# A minibinder on a nucleotidyltransferase domain, side chain by side chain

Our starting design was a helical minibinder of 93 residues, seated against a largely helical patch of its target, a nucleotidyltransferase domain-containing protein from Betaproteobacteria. Every structure and binding verdict here came from a computed prediction of the interface, and none was measured.

The target sequence: MSKTDILKIEALKHLLQADENLELAVLVGSRALDVATQHSDWDIAVRWKKGIKGLVRLEYSEALKQNIADVITIHQDQIDLIDMTTARLAMRAVIAEEGVMLKGDDTLAWSHFLTQTWGELEDYYWRKHHAA

The starting binder: MSAREQRRAYLMSDAQVADVQNALFGEGGGELSEEEAERRFERVYKVVKNTKIDKKLLKKLLGLFRLDMEEFGANEKRLRALAALVEEKLAAQ

Co-folded model of the target and the binder:
């Protein structure tokens, strides 16, 4: 992982941990796997606190992208926010197995996310092998 | 699945796009009264107008509203107003 990306990840942690409206934030994708190119997005999975939904969630998400862009000195178009509450099973598996934690790794919210995701994966693979 | 259905599924995979769509047509939204439609569209219009939205999301919303115009003809004029707002914001960026 480049020294620049390490410094950006630390700045992201500071920013995200200060956001009172976020429960979880997890870096995923090529930046988390250290295979990024200059065209690679910063893929950040987030979980907003209860009550932050709909158009309010859109407003908060757009504001967060601007703050991230400012803190790590990138264009807002290079940021992809992934909503952990609506992500499909395949993406949740990536978050659980490959994610670099930015906020909330010591919380019940993270434990519940992992337990539910792994439980659904086990159920999926069981059904796939027994449906045949 | 048709190409139109594939485009809609792609757009709806973005949670922020889905939030906008659900604000317009979700939870009993398929059978809206004129009064409820006006309230929902006005609310979405104000949020889109007053929020600094990144270019990638604006492009997705434009695509969504154009698809919605084909499907929700009763709301075509309201959708056209939303699409025009998005086009104006894209031109300013």
């Amino acid at each position: 992982m480049s020294k620049t990306d390490i410094l950006k990840i630390e700045a992201l942690k500071h920013l995200l941990q200060a956001d009172e409206n976020l429960e979880l934030a997890v870096l995923v994708g090529s930046r988390a796997l250290d295979v990024a190119t200059q065209h690679s997005d910063w893929d950040i999975a987030v979980r907003w606190k209860k009550g932050i939904k709909g158009l309010v969630r859109l407003e908060y998400s757009e504001a967060l992208k601007q703050n991230i862009a400012d803190v790590i000195t990138i264009h807002q178009d290079q940021i992809d926010l992934i909503d952990m509450t609506t992500a499909r099973l395949a993406m949740r598996a990536v978050i659980a197995e490959e994610g670099v934690m930015l906020k909330g790794d010591d919380t019940l919210a993270w434990s519940h996310f992992l337990t539910q995701t792994w439980g659904e994966l086990e159920d999926y693979y069981w059904r796939k092998h027994h449906a045949a | 699945m048709s190409a139109r259905e594939q485009r809609r599924a792609y757009l709806m995979s973005d949670a922020q796009v889905a939030d906008v769509q659900n604000a317009l047509f979700g939870e009993g939204g398929g059978e809206l009264s004129e009064e409820e439609a006006e309230r929902r569209f006005e609310r979405v219009y104000k949020v889109v107008k007053n929020t600094k939205i990144d270019k990638k999301l604006l492009k997705k919303l434009l695509g969504l509203f154009r698809l919605d115009m084909e499907e929700f003809g009763a709301n075509e004029k309201r959708l056209r107003a939303l699409a025009a707002l998005v086009e104006e914001k894209l031109a300013a960026q």

On the binder's second helix, D19 formed a salt bridge with target R57, and Q16 hydrogen-bonded to target E62 and K65. Binder A23, along with R43 and V47 of the third helix, rested against target L55. A binder loop, T51 to D54, then ran past target E62, K65 and Q66 into the fourth helix, where binder K56 paired with target D41.

Each change was made to the binder, always on the best design so far, which I'll call the incumbent.

## The loop over target E62 and its neighbours

The predicted binding call for T to K at position 51 was a large loss. This loop threonine had rested against target E62, and with lysine the binder could not be placed reliably. A positive charge beside a glutamate sounds attractive, but the site may have depended on the fit of a short, branched side chain.

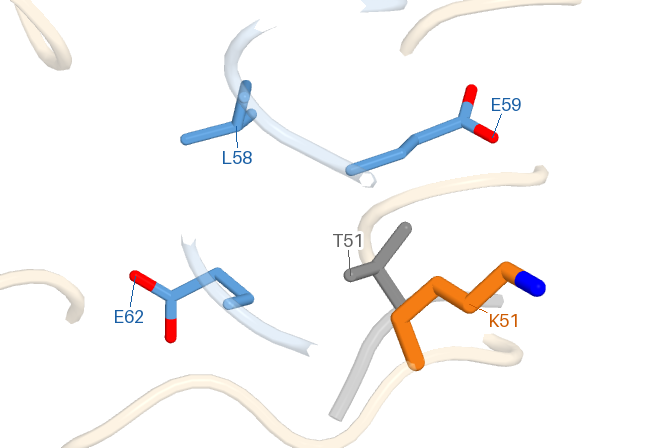
T to K at position 51, with the old side chain in gray, the new one in orange, and target L58, E59 and E62 in blue. Throughout, dashed lines are the polar contacts of just the one model drawn; the text goes by what most predictions agree on, which may be fewer bonds.

Consider D to K at position 54 together with L to E at position 57, which greatly worsened predicted binding. Binder D54 had formed a salt bridge with target K65, and binder L57 had leaned on target E62. No dependable pose emerged for the pair. Each change could have put like charges together, though we can't divide the blame.

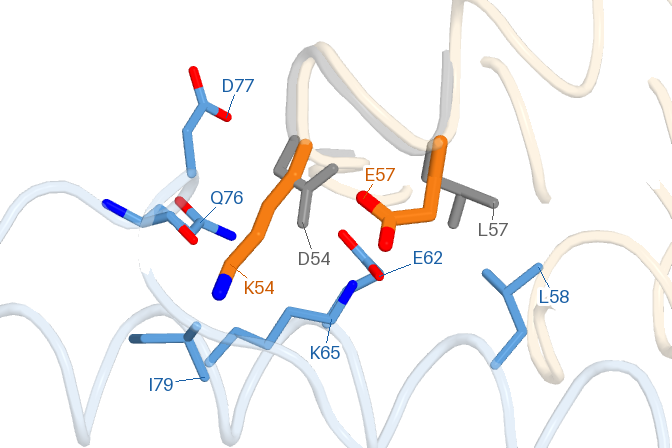
D to K at position 54 and L to E at position 57, laid onto the earlier pose near target E62, K65 and Q76.

Following I to L at position 53, modelled binding was sharply reduced. Both side chains sat in the loop against target E62, so the contacts didn't explain the drop. Perhaps isoleucine's branch close to the backbone helped shape the loop.

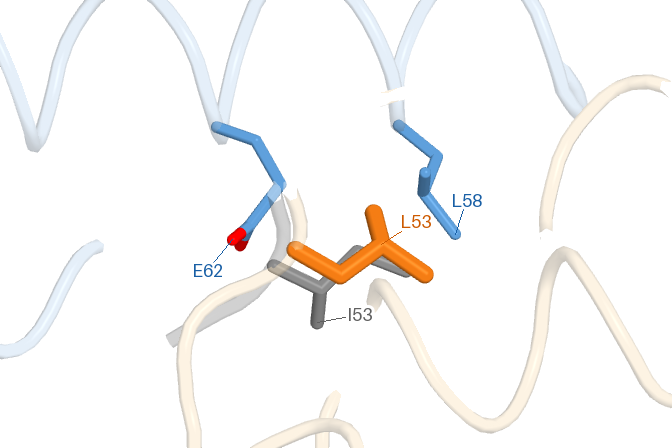
I to L at position 53, beside target L58 and E62.

For D to Q at position 19 combined with I to L at position 53, the computed call was a heavy loss. The aspartate's salt bridge to target R57 was something neutral glutamine could not supply, and the new complex was too uncertain to read. Since the leucine had been damaging alone, this design told us little about position 19.

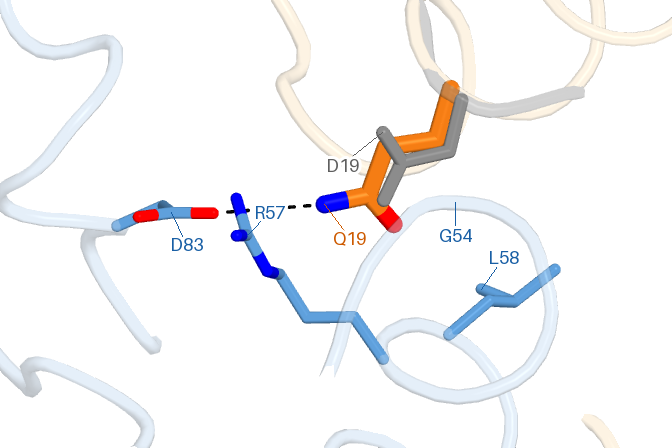
D to Q at position 19, with target G54, R57, L58 and D83.

Now take T to R at position 51, which made predicted binding much worse. Threonine's contact with target E62 gave way to an unresolved pose. Arginine, like lysine, is long and positive, and presumably the nearby acid could not make up for a poor fit. The starting design remained the incumbent.

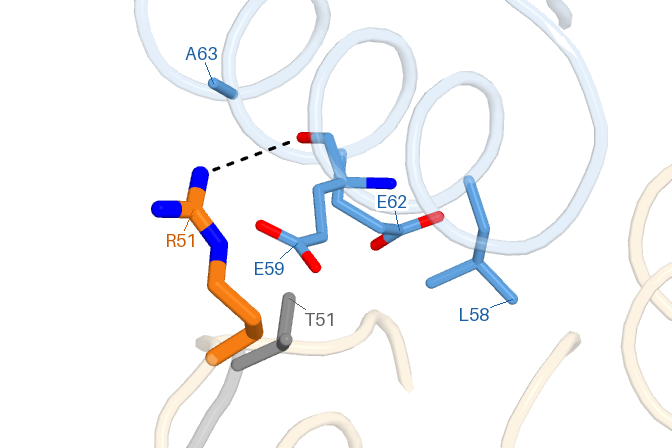
T to R at position 51, near target L58, E59, E62 and A63.

After L to T at position 57, predicted binding was enhanced. Leucine, early in the fourth helix, had simply lain against target E62, whereas threonine hydrogen-bonded to both E62 and K65 of the target. A small hydroxyl-bearing residue probably suited these charged partners better than a hydrocarbon did. This design became the incumbent, and T57 was carried forward.

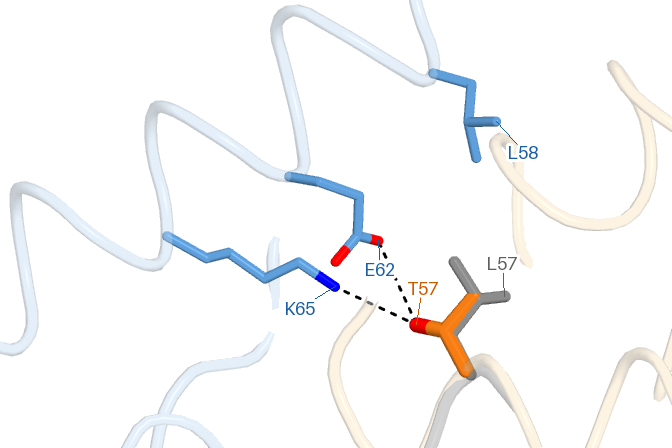
L to T at position 57, facing target L58, E62 and K65.

The modelled verdict on G to A at position 73 was a large loss. Neither residue, in a separate binder loop, kept any steady contact with the target, so the interface offered no explanation. Glycine allows backbone angles that alanine resists, and the binder's fold may have needed that freedom.

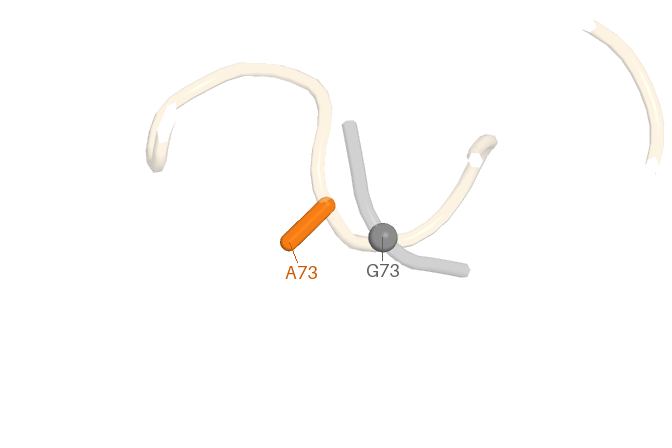
G to A at position 73, with no target residue near enough to draw.

Consider I to K at position 53, which severely weakened predicted binding. Isoleucine had nestled against target E62, while the lysine design found no convincing placement. With leucine also having fared badly, I would infer that isoleucine's particular shape mattered here.

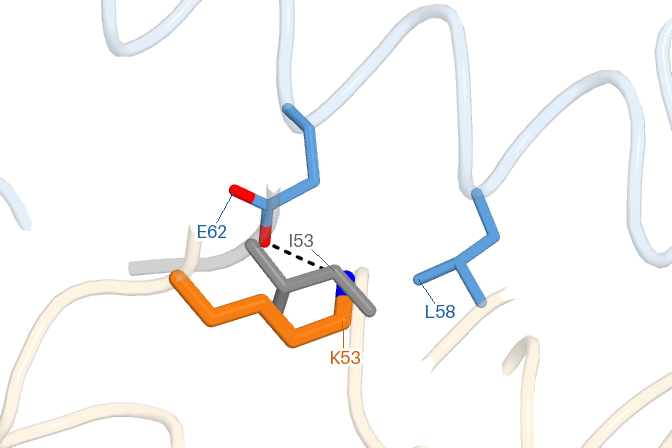
I to K at position 53, alongside target L58 and E62.

Following D to I at position 54, computed binding fell steeply. Aspartate had hydrogen-bonded through its backbone to target E62, paired with target K65 and touched target Q76. The isoleucine design gave no trustworthy pose, possibly because a bulky, nonpolar side chain had nothing to offer that lysine's charged tip.

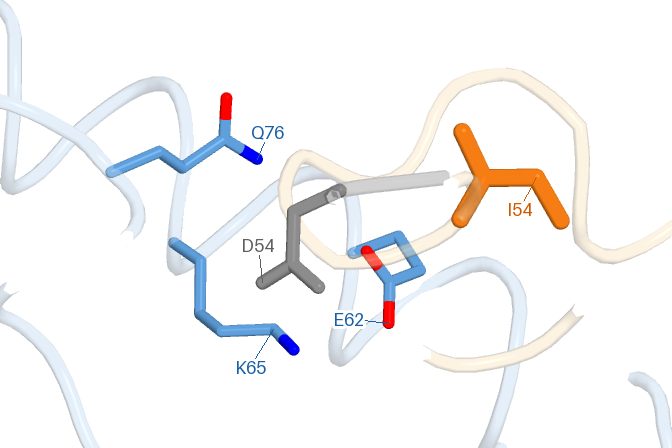
D to I at position 54, overlaid on the earlier pose with target E62, K65 and Q76.

## The patch around target L55 and E59

The predicted call for V to I at position 44 was a large loss. This third-helix valine had only grazed target L55, yet with isoleucine the binder's placement became uncertain. So light a contact hardly explained the result, and the extra carbon may instead have crowded the binder's own packing.

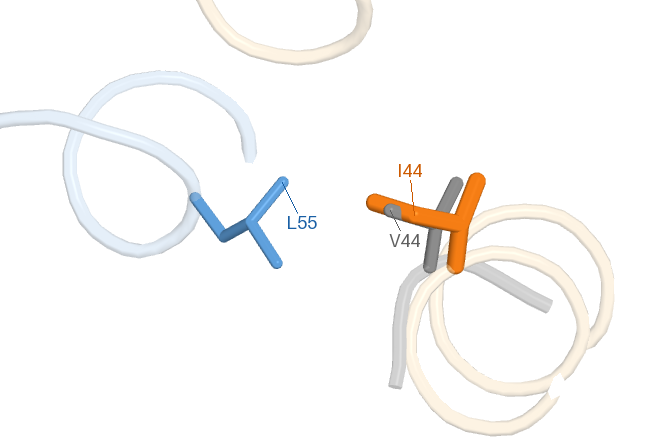
V to I at position 44, next to target L55.

Look again at T to R at position 51, now with T57 present, which greatly worsened modelled binding. In this incumbent, binder T51 lay against both E59 and E62 of the target, and arginine once more left no reliable pose. The apparent preference for a compact residue had held in both backgrounds.

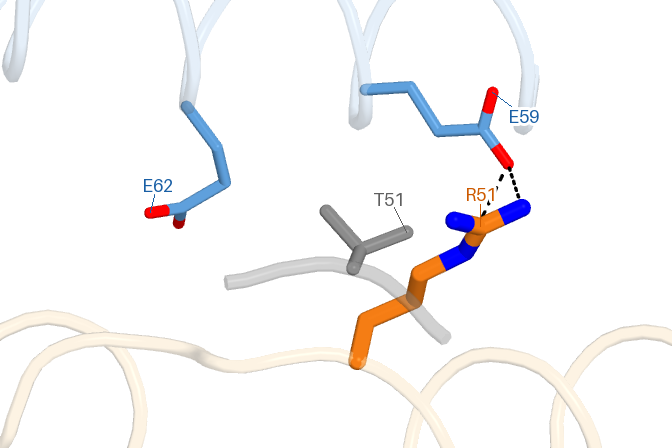
T to R at position 51, with target E59 and E62.

Following V to I at position 47, predicted binding was reduced, though less drastically. From the third helix, valine had touched target L55 and E59, and isoleucine kept only E59. The larger side chain had thus lost a hydrophobic contact, which suggested that it could not settle into the same space.

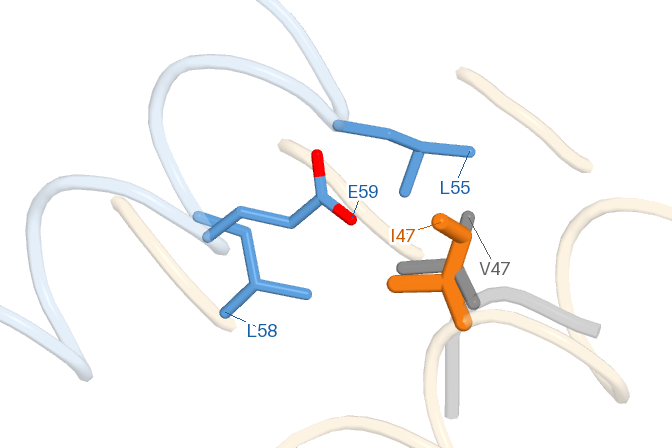
V to I at position 47, against target L55, L58 and E59.

## Where the loop meets the fourth helix

The computed call for K to Y at position 56 was a severe loss. In the incumbent, lysine formed salt bridges with target D41 and D80 and hydrogen-bonded to the backbone of target D77. The tyrosine design could not be positioned with confidence. A neutral aromatic ring was probably a poor substitute for a flexible cation in this acidic corner.

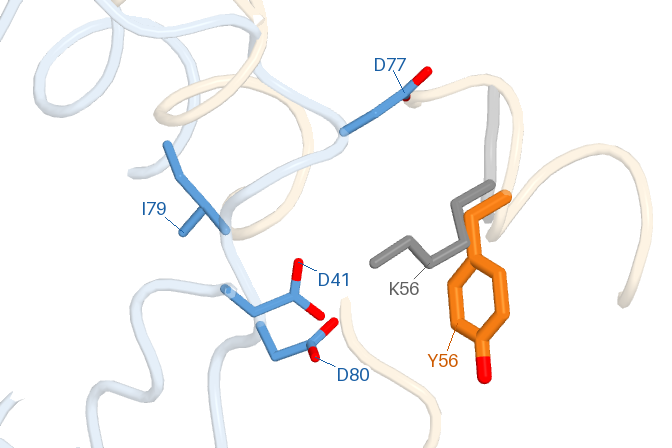
K to Y at position 56, laid onto the earlier pose among target D41, D77, I79 and D80.

Consider T to A at position 57, which left predicted binding far weaker. Alanine had no hydroxyl to continue threonine's hydrogen bonds to target E62 and K65, and no clear pose emerged. Threonine's advantage over leucine therefore seemed to involve its polar group as well as any saving in bulk.

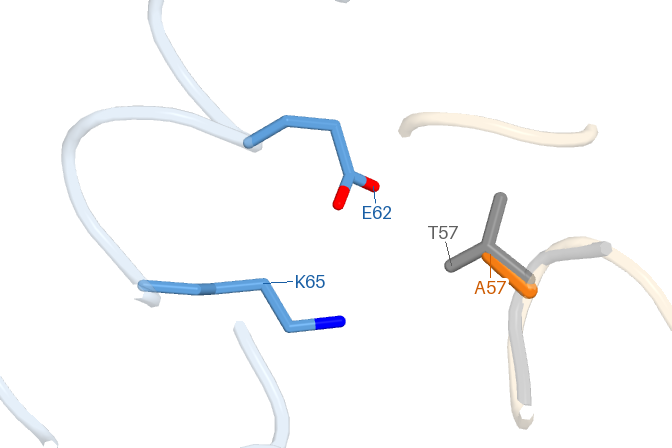
T to A at position 57, beside target E62 and K65.

With K to Q at position 52 and K to Y at position 56, modelled binding was greatly reduced. Binder K52 had lain along target Q66 and made a backbone hydrogen bond to it, while binder K56 had held the acidic corner. The new pose was unreliable. Tyrosine alone had already been very costly, so the glutamine's effect remained unknown.

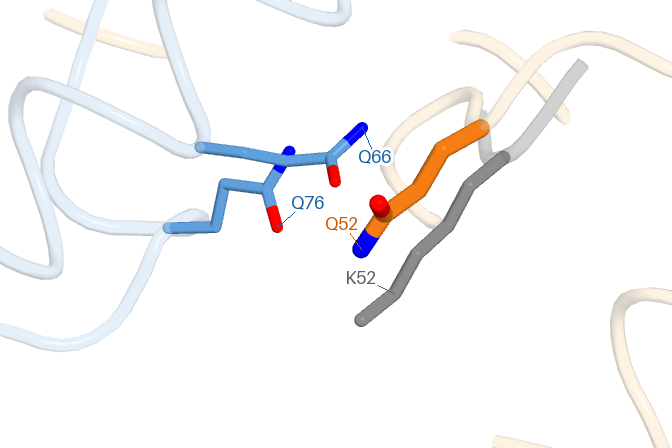
K to Q at position 52, superimposed on the earlier pose near target Q66 and Q76.

The predicted binding call for D to S at position 54 was a gain. Aspartate had paired with target K65, but had also held its negative charge close to target E62. Serine hydrogen-bonded to that lysine and kept both the backbone bond to target E62 and the contact with target Q76. Next door, binder K55 and K56 gained backbone hydrogen bonds to target D77.

Serine probably relieved the repulsion while still giving target K65 a partner, which neither isoleucine nor lysine would readily do. The new incumbent carried S54 and T57.

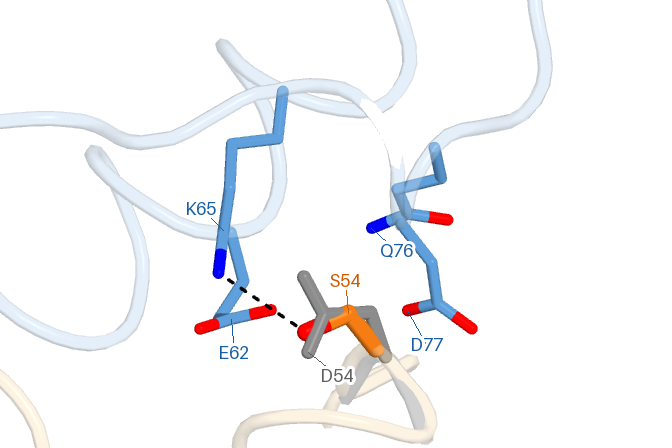
D to S at position 54, with target E62, K65, Q76 and D77.

## The helices facing target G54 to L58

Take Q to N at position 21 together with R to D at position 43, which improved predicted binding. Position 21, on the second helix, had no lasting target contact before or after. On the third helix, arginine had rested on target L55, which aspartate only brushed. Elsewhere, binder V20 came to lie against target L58, and binder Q16 recovered the hydrogen bond to target K65 seen at the start.

The changed residues' own contacts didn't explain the gain. The helices may have settled differently, but neither change could be credited alone. Both went into the new incumbent.

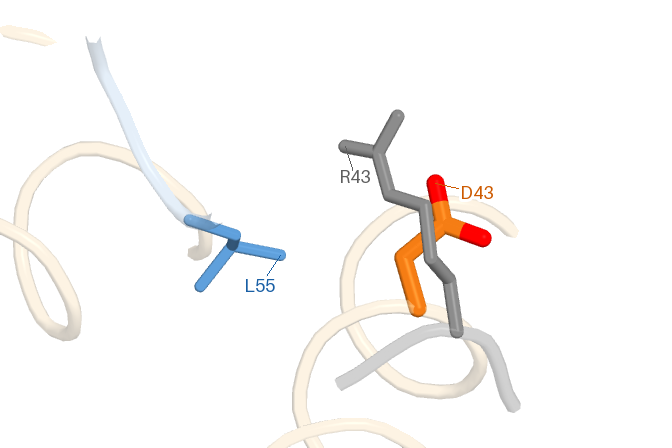
R to D at position 43, beside target L55.

Following D to A at position 19, computed binding was reduced. Aspartate had sat against target G54 and formed a salt bridge with target R57, despite the like charge of target D83 nearby. Alanine merely skimmed target G54 and L55. The bond from binder Q16 to target K65 also disappeared, as did the contact of binder V20 with target L58. The salt bridge was apparently worth more than the repulsion cost, and the incumbent kept D19.

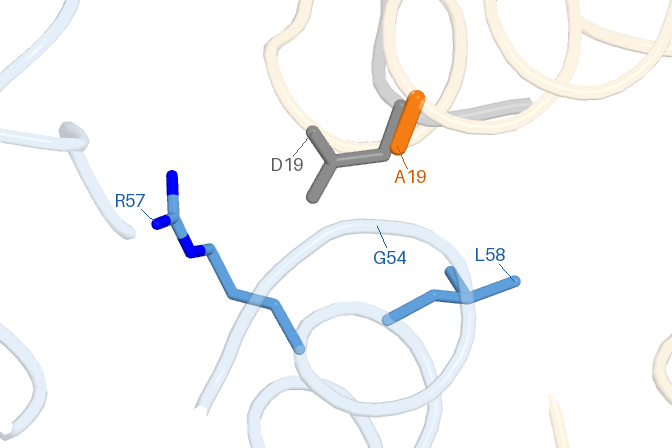
D to A at position 19, near target G54, R57 and L58.

## The interface as a whole

The best design combined Q to N at position 21, R to D at position 43, D to S at position 54 and L to T at position 57. It was predicted to bind far better than the start, with a confidently modelled interface.

Its sequence: MSAREQRRAYLMSDAQVADVNNALFGEGGGELSEEEAERRFEDVYKVVKNTKISKKTLKKLLGLFRLDMEEFGANEKRLRALAALVEEKLAAQ

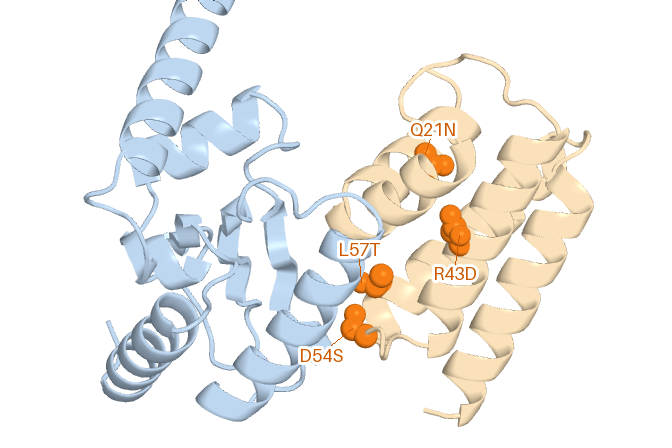
The final complex, with the target in pale blue, the binder in pale orange and the side chains that differ from the start as orange spheres.

So what did this target want? At its E62 and K65, the predictions favored small, neutral hydrogen-bonding partners, namely binder S54 and T57. In the final model both bonded to target K65, and the backbone of S54 held target E62. On either flank they favored complementary charges, with binder D19 meeting target R57, and binder K56 meeting target D41 and D80.

For packing, they favored compact side chains branched near the backbone: binder V44, V47, T51 and I53, lying along target L55, E59 and E62. Binder Q16, V20, A23, K52 and K55 also made contacts, though none was tested alone. Away from the interface, glycine was preferred to alanine at binder position 73.

The predictions argued against long positive side chains at binder positions 51 and 53, however inviting the target's glutamates looked. They also disfavored nonpolar residues at 54 and 57, and removing the charge at 19 or 56. Even conservative swaps at 44, 47 and 53 were costly in the models, which suggested that this surface wanted a closely matched shape along with the right chemistry.